The target was a HAD family hydrolase from Sphingomonadales. Its site combined a cluster of acidic loop residues, a largely helical hydrophobic patch and the end of the chain.

Target sequence: MSKKPLLISDCDEVLLHMVVPFQQWLDSDKHIHFDLENGNNFANALRHKHDGTQVLPELIWPMLKEFFDNEMHRQGAIEGAVESINKLSEIADVVILTNLLDDRREARAEQLKAVGIDFPVYTNQGGKGELLNSIIADFAPAVTVFVDDLGHQHGSVAKHAPDVWRLQMVGEPIMAEHVETNVAAHARIDLWGDAMSWISDKFDNAAPAPAMDLPSQELDPANHA

Starting nanobody: QVQLQESGGGLVQSGGSLRLSCAASRNFPYFVWFGWYRQAPGNQRELVASIIGESDKKYVDSVKGRFTISRDIAENTVYLQMNSLNPEDTAVYYCKGRIRFRYFKFDYWGKGTQVTVSS

Here is the predicted structure of the unmutated complex.
């Protein structure tokens, strides 16, 4: 078989910092404190600095939109990410699969090019498993490795593409201690430098990921949405 | 304060139909998931129907073939068409919506609408 391996990588908190630049922007421009010590759900993590009152959820969404509309330049590359993904591209096809609105796909691609990452960018909302299957069909790879920090994305991929190797990587150090390893991931490795041998091994062996006996809730699309 | 608002409940005879609506406030982004729940007196609130995106619909067995969930993306509204109603469908019906981006996840509930099916 002359087929190449395929690497499918997330962007935010895998290749580029997100929550730290967002925290800094909120602090400087909005006078809002964003508490990063709660890695499970940030719904209650924003507080007005003046009086400590909680920022209401309906105000958070416009600020996230504003950040991605205007402030993506603040997202620097995670240590080792650029060097590692470009080295892997010497032996594998590489694509980026990220949760953003489709109208931001071009902006994401330009953002990544600016730091030296020039691979096809795919965007979706919700679980990544269905779109990942379409990407795999297009590339017809010998073996696939999927890299993402979000636990429920590993459940989604396990549901729709169970033979894809699933590496959970939380590349932001502040969050890494607070994000639990998802049962659907085959491995948890947070640093690109440490992940390289694991990924290269899967590519060299070209064997599909083994079946996992997962709880039905982990495979439920409602949990991935 | 109210983020999801149900309407369309009421009193109906057995065999009749009702259509429930649930509308999100204007300032909300796209909901990735909606569910209709019901709670009869003395019981726990239970999921009746759900929709992911535009077309991935699920129902509990007791309502399959009688109830239909649908949504209008442009109006940010979800519907429950309830046909062939029987007294066991009597409950307060609630909508629930989910908005999610990365580590930001919010579930929103409506206030509920009463459905009463007379024999």
């Amino acid at each position: 078989m002359s087929k190449k391996p395929l690497l499918i990588s997330d962007c935010d908190e895998v290749l580029l910092h997100m929550v730290v630049p967002f925290q800094q922007w909120l602090d400087s421009d909005k006078h809002i404190h964003f508490d990063l010590e709660n890695g499970n759900n940030f719904a209650n993590a924003l507080r007005h600095k003046h009086d400590g009152t909680q920022v209401l959820p309906e105000l958070i969404w416009p600020m996230l939109k504003e950040f991605f509309d205007n402030e993506m330049h603040r997202q620097g590359a995670i240590e080792g990410a650029v060097e590692s993904i470009n080295k892997l591209s010497e032996i594998a096809d590489v694509v980026i699969l990220t949760n953003l609105l489709d109208d931001r796909r071009e902006a994401r691609a330009e953002q990544l090019k600016a730091v030296g990452i020039d691979f096809p960018v795919y965007t979706n909302q919700g679980g990544k498993g269905e779109l990942l299957n379409s990407i795999i069909a297009d590339f017809a790879p010998a073996v696939t490795v999927f890299v993402d920090d979000l636990g429920h994305q590993h459940g989604s991929v396990a549901k729709h593409a169970p033979d894809v190797w699933r590496l959970q990587m939380v590349g932001e150090p502040i969050m890494a201690e607070h994000v639990e390893t998802n049962v659907a991931a085959h491995a948890r490795i947070d640093l690109w430098g440490d992940a390289m041998s694991w990924i290269s091994d899967k590519f060299d062996n070209a064997a599909p990921a083994p079946a996992m006996d997962l709880p039905s809730q982990e495979l439920d699309p409602a949990n991935h949405a | 304060q109210v983020q999801l608002q149900e309407s369309g409940g009421g009193l109906v005879q057995s065999g009749g139909s009702l259509r429930l609506s649930c509308a999100a406030s204007r300032n909300f982004p796209y909901f990735v998931w909606f569910g209709w729940y019901r709670q009869a007196p003395g019981n726990q609130r239970e999921l009746v129907a759900s929709i992911i995106g535009e077309s991935d619909k699920k129902y509990v067995d007791s309502v399959k073939g009688r109830f239909t969930i649908s949504r209008d993306i442009a109006e940010n509204t979800v519907y429950l068409q309830m046909n062939s109603l029987n007294p066991e469908d009597t409950a307060v019906y609630y909508c629930k919506g989910r908005i999610r981006f990365r580590y930001f996840k919010f579930d929103y509930w409506g206030k509920g609408t009463q459905v009463t099916v007379s024999s």

All structures and outcomes here were computed, and none was measured. Numbering ran sequentially along each chain, without an antibody scheme.

The nanobody's CDR3 made most of the starting interface. Its Arg102 paired with target Asp10 and Asp149, its Tyr103 hydrogen-bonded to target Asp149 and the Phe42 backbone, and its Phe101, Phe104 and Phe106 covered the hydrophobic patch.

Variant p.Ile52Trp + p.Phe101Asn replaced a CDR2 isoleucine resting on target Pro221 and a CDR3 ring lying against target Leu64, Phe68 and Leu100. The model expected binding to fall, and the pair was dropped. In a shifted pose, Trp52 met target His152 and Pro221, while Asn101 only grazed target Trp61 and Leu64. A small polar amide probably suited this greasy surface poorly, though the two effects were not separated.

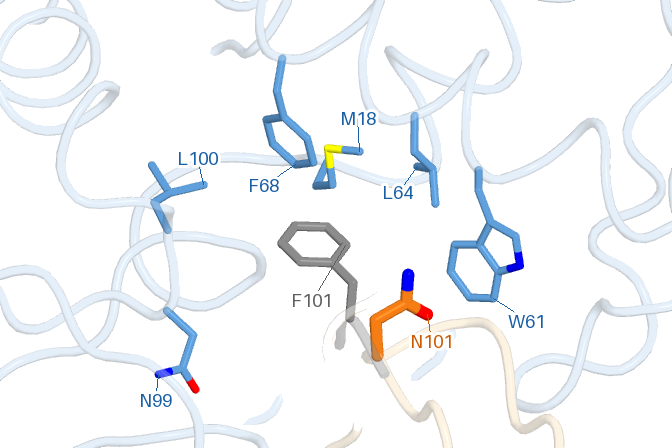
Binder p.Phe101Asn, old side chain gray and new orange, with target residues including Leu64, Phe68 and Leu100 in blue. The close-ups each come from a single predicted structure, whose polar contacts are dashed; a bond that most other predictions lack is treated as absent in the text.

Variant p.Phe101Tyr + p.Lys105Glu added a hydroxyl to the same ring and reversed the charge of a CDR3 residue whose backbone bonded to target Asn41. The prediction was that, if tested, it should come out level with the running best, which stayed in place. Tyr101 lay against target Trp61 and Phe68 and hydrogen-bonded to the Asn99 backbone. Glu105 kept the bond to target Asn41, which plausibly needed no particular side chain.

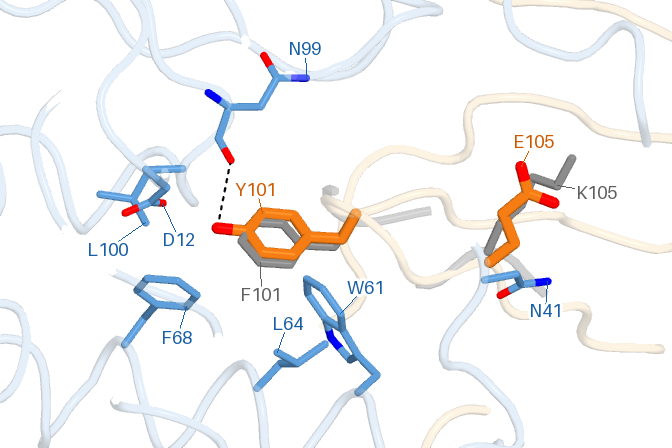
Binder p.Phe101Tyr + p.Lys105Glu with target Asn41, Trp61, Phe68 and Asn99.

Variant p.Phe101Asn + p.Tyr108Leu changed that ring along with a CDR3 tyrosine that brushed target Pro57. Its predicted grip was far looser than before. Asn101 contacted target Trp61 and Leu64 but not Phe68, Leu108 found no lasting partner, and binder Tyr103 and Lys105 lost their backbone bonds to the target. Losing both rings may have unsettled the loop, and neither substitution was kept.

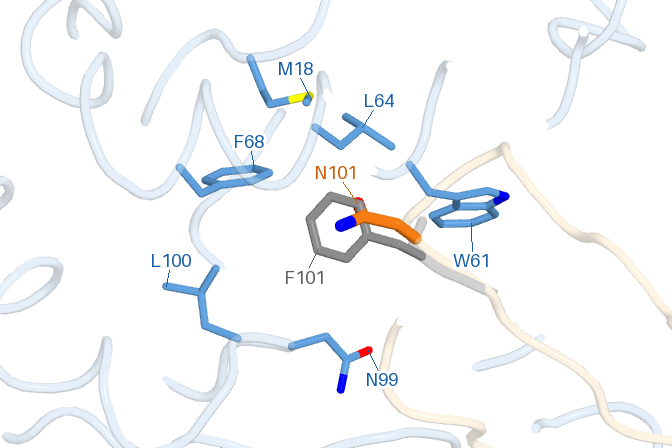
Binder p.Phe101Asn with target Trp61, Leu64, Phe68 and Leu100.

Variant p.Arg100Gly removed a CDR3 side chain that hydrogen-bonded to target His152 and the backbones of Asn223 and Ala225. Computed against the running best, the outcome was flat for binding, so arginine stayed. Gly100 only skimmed target Trp61, and the pose moved, bringing binder Val32 and Trp33 onto target His224 and Asp220, respectively. These contacts may have offset the lost bonds.

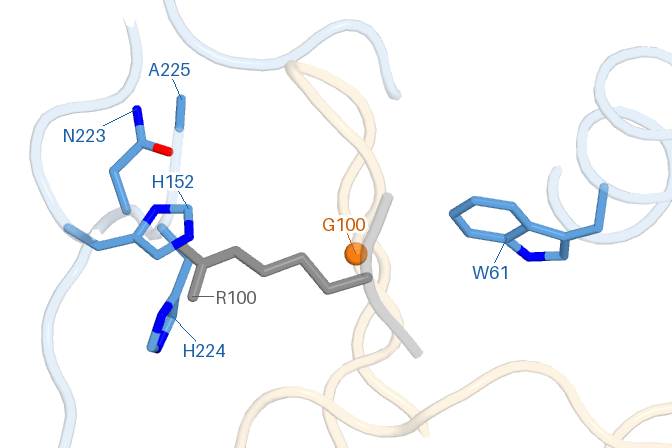
Binder p.Arg100Gly with target Trp61, His152, Asn223 and Ala225.

Variant p.Ile99Leu moved the branch point of a CDR3 side chain lying on target Trp61. The modelled outcome left the complex about as stable as before, and isoleucine was retained. Leu99 touched the same ring, apparently offering a comparable hydrophobic surface in this setting.

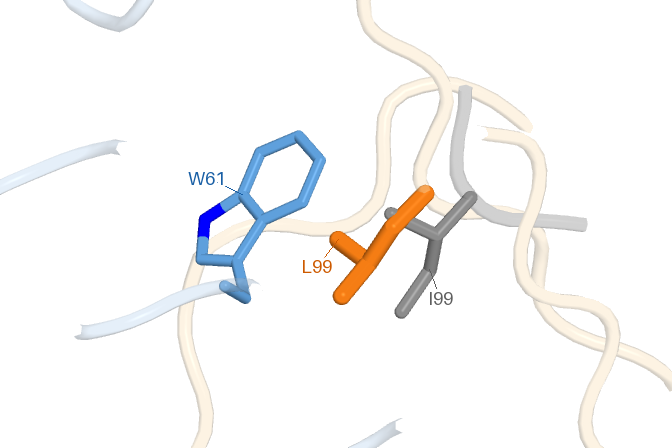
Binder p.Ile99Leu beside target Trp61.

Variant p.Ile52Trp enlarged the CDR2 residue on target Pro221, this time alone. The model expected binding to hold, and the running best stood. Trp52 kept that contact, reached target Gln217 and bonded to the Glu218 backbone, while binder Arg100 lost its bond to target Asn223. This apparently even trade pointed to Asn101 as the likelier liability in the first variant.

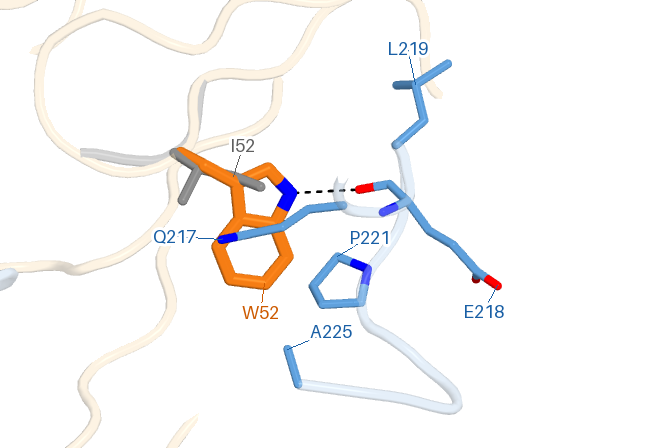
Binder p.Ile52Trp with target Gln217, Glu218 and Pro221, the old binder laid onto the new pose.

Variant p.Pro29Thr + p.Arg100Lys altered a CDR1 proline on target Trp61 and the arginine bridging target His152 and the chain end. If tested, it was forecast to finish even with the running best, and it was not adopted. Thr29 lightly touched target Gln125, and Lys100 held only target Ala225. Binder Tyr30 settled onto target Trp61 and Leu101, perhaps compensating.

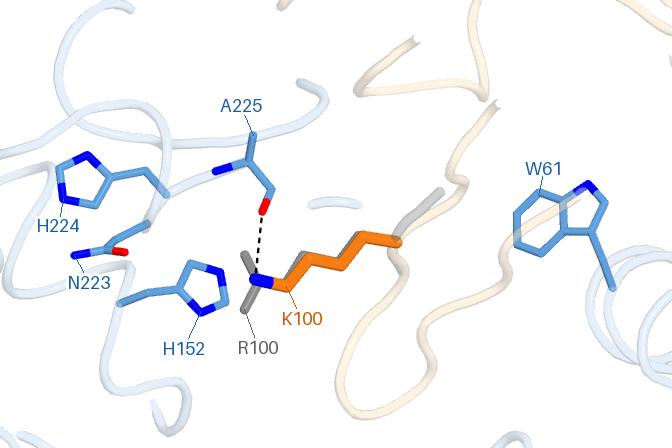
Binder p.Arg100Lys with target His152, Asn223 and Ala225.

Variant p.Trp33Ile shrank a CDR1 residue that leaned on target Ala222. Its modelled grip was neither tighter nor looser, so tryptophan remained. Ile33 contacted target Ala222 and Ala225, suggesting that these small side chains needed no large ring to cover them.

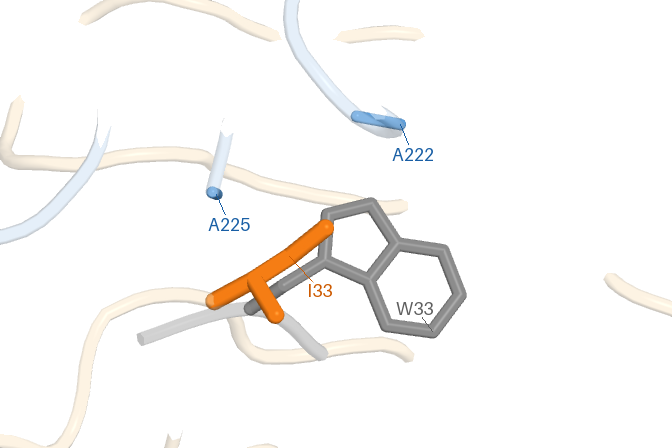
Binder p.Trp33Ile with target Ala222 and Ala225.

Variant p.Arg102Lys exchanged the CDR3 cation that formed salt bridges with target Asp10 and Asp149, bonded to the Asp12 backbone and lay against Asp12 and Leu150. Computed against the running best, the outcome was positive for binding, and this variant took its place. Lys102 kept all those contacts. Elsewhere, binder Phe28 gained target Trp61 and Pro62, and binder Tyr30 gained target Gln125. A compact ammonium group may have fitted the acidic cluster better than a broad guanidinium, but the unchanged local contacts did not establish why.

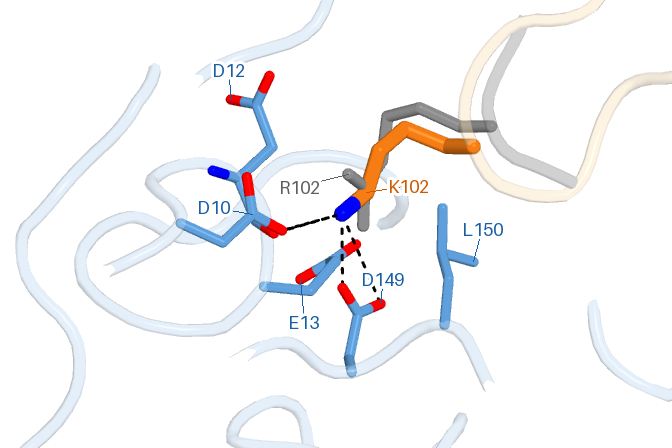
Binder p.Arg102Lys with target Asp10, Asp12, Asp149 and Leu150.

Variant p.Ile99Leu + p.Lys105Glu, built on the Lys102 design, changed the residues touching target Trp61 and Asn41. The predicted outcome left the stability of the complex essentially unchanged, and the pair was set aside. Both contacts persisted, consistent with a similar hydrocarbon at binder position 99 and a backbone interaction at 105.

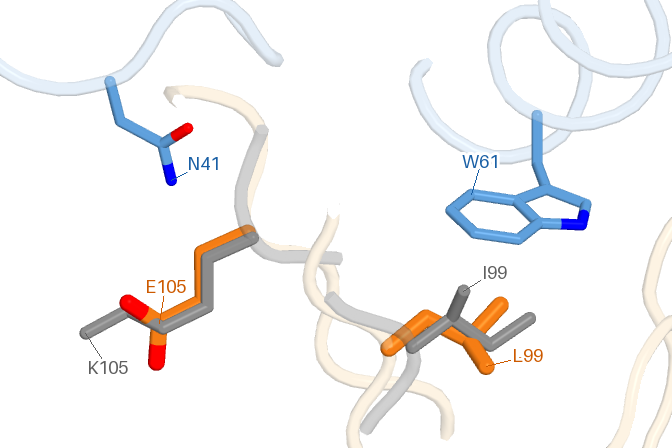
Binder p.Ile99Leu + p.Lys105Glu with target Asn41 and Trp61.

Variant p.Tyr30Trp enlarged a CDR1 ring that now rested on target Leu101 and Gln125. The model expected binding to fall, so the running best was unchanged. Trp30 lost target Leu101 and scarcely reached Gln125. The bulkier indole seemingly could not seat itself in the loop as it then stood.

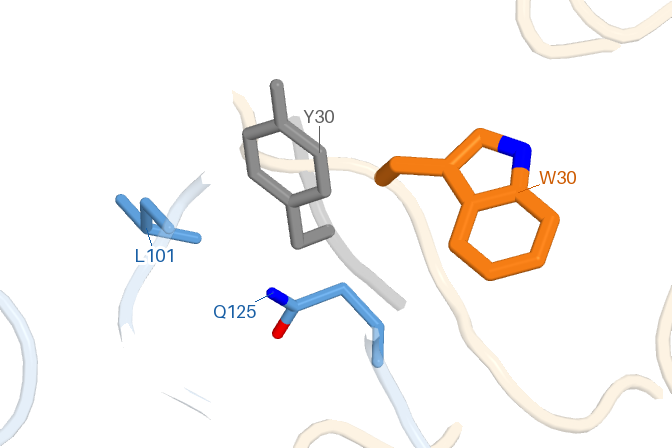
Binder p.Tyr30Trp with target Leu101 and Gln125.

Variant p.Arg98Ser + p.Phe104Pro replaced a CDR3 arginine in faint contact with target Ala222 and Ala225, and a ring nestled among target Phe22, Phe34, Phe42, Ile60 and Leu64. If tested, it was predicted to come out far behind the running best, and it was discarded. The model could not place this binder reliably, so no new contacts could be read. Proline may have vacated the hydrophobic pocket and distorted the loop, although a contribution from Ser98 could not be excluded.

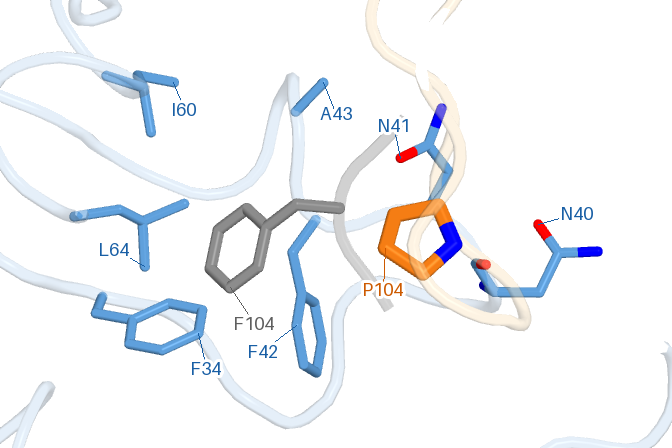
Binder p.Phe104Pro with target Phe34, Phe42, Ile60 and Leu64, the variant laid onto the earlier design's pose.

Variant p.Tyr108Val shortened a CDR3 residue that by then lay on target Glu58. Its computed grip was about the same as before, and tyrosine stayed. Val108 made no persistent contact, but binder Val2 and Arg26 engaged target Glu58, the latter through a salt bridge, possibly making up the difference.

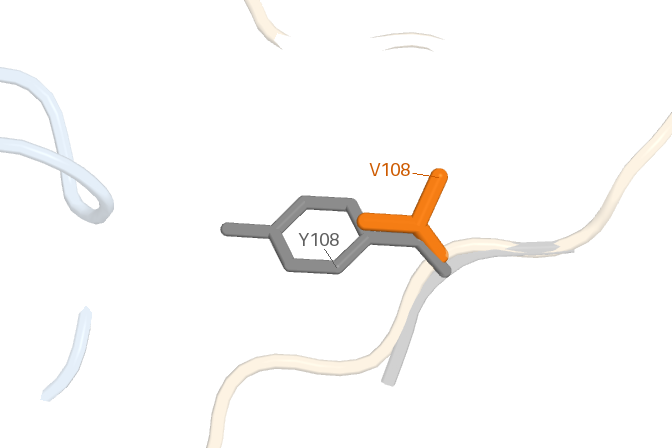
Binder p.Tyr108Val, the old binder laid onto the new pose, with no target residue near enough to draw.

Variant p.Pro29Arg + p.Tyr30Trp changed adjacent CDR1 residues: a proline now without a stable partner, and the tyrosine on target Leu101 and Gln125. Computed against the running best, the result was positive for binding, and both substitutions were carried forward. Arg29 lay on target Leu101, and Trp30 spread across target Trp61, Leu100 and Leu101. Binder Asn27 gained target Lys65, while binder Phe28 left target Trp61 and Pro62. Since Trp30 alone had fared worse, replacing the rigid proline may have let the indole reach the hydrophobic surface. Arg29 was never tried alone, so its own share remained unknown.

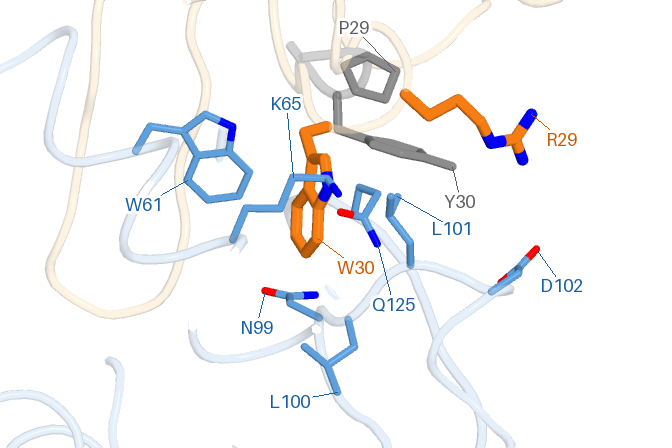
Binder p.Pro29Arg + p.Tyr30Trp with target Trp61, Lys65, Leu100, Leu101 and Gln125.

Variant p.Ile99Leu revisited the isoleucine on target Trp61, a ring now shared with binder Trp30. The predicted outcome was a destabilized complex, and the substitution was rejected. Leu99 still touched that ring, but binder Trp30 lost target Leu100, binder Asn27 lost target Lys65, and binder Asp56 approached the like-charged target Glu130. Leucine had been tolerated earlier, so the remodelled CDR1 probably made side-chain shape matter more here.

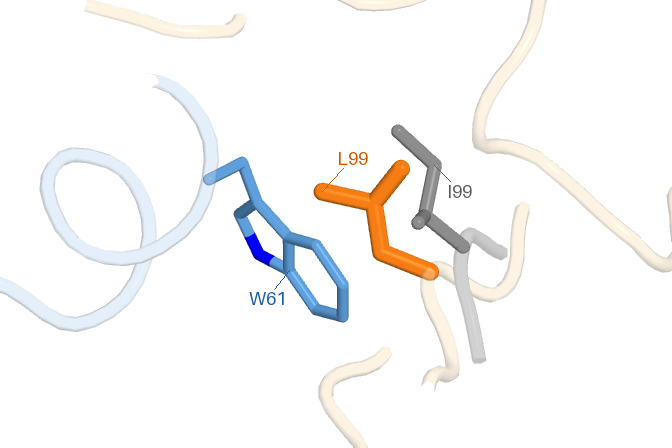
Binder p.Ile99Leu with target Trp61.

The overall best design carried p.Pro29Arg + p.Tyr30Trp + p.Arg102Lys. It was predicted to bind far better than the start, with a confidently modelled interface.

Final sequence: QVQLQESGGGLVQSGGSLRLSCAASRNFRWFVWFGWYRQAPGNQRELVASIIGESDKKYVDSVKGRFTISRDIAENTVYLQMNSLNPEDTAVYYCKGRIRFKYFKFDYWGKGTQVTVSS

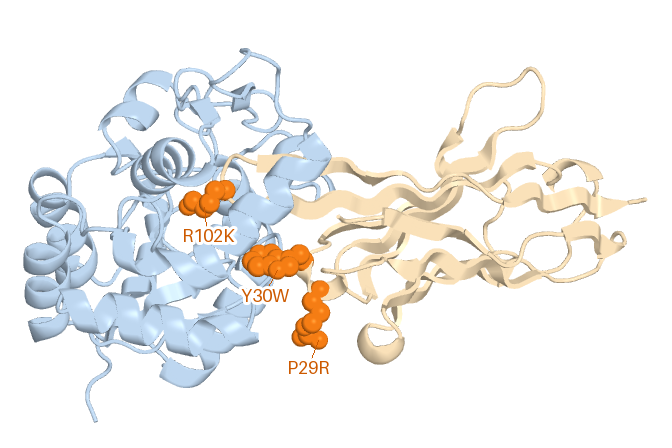
The whole final complex, target pale blue and binder pale orange, with binder Arg29, Trp30 and Lys102 as orange spheres.

The predictions favored a binder anchored by CDR3, with lysine over arginine at 102 against target Asp10 and Asp149, and an aromatic ring at 101 against target Phe68. Binder Phe104 filled the neighbouring hydrophobic pocket, supported by Tyr103 and Phe106, which were never varied. In CDR1, Trp30 was favored only alongside Arg29, and with that pair present, position 99 did better as isoleucine than leucine. Binder positions 33, 52, 100, 105 and 108 each tolerated some change without predicted gain. The predictions argued against Trp30 beside Pro29, and against the combinations that put asparagine at 101 or proline at 104, both of which took an aromatic ring off the target's hydrophobic patch.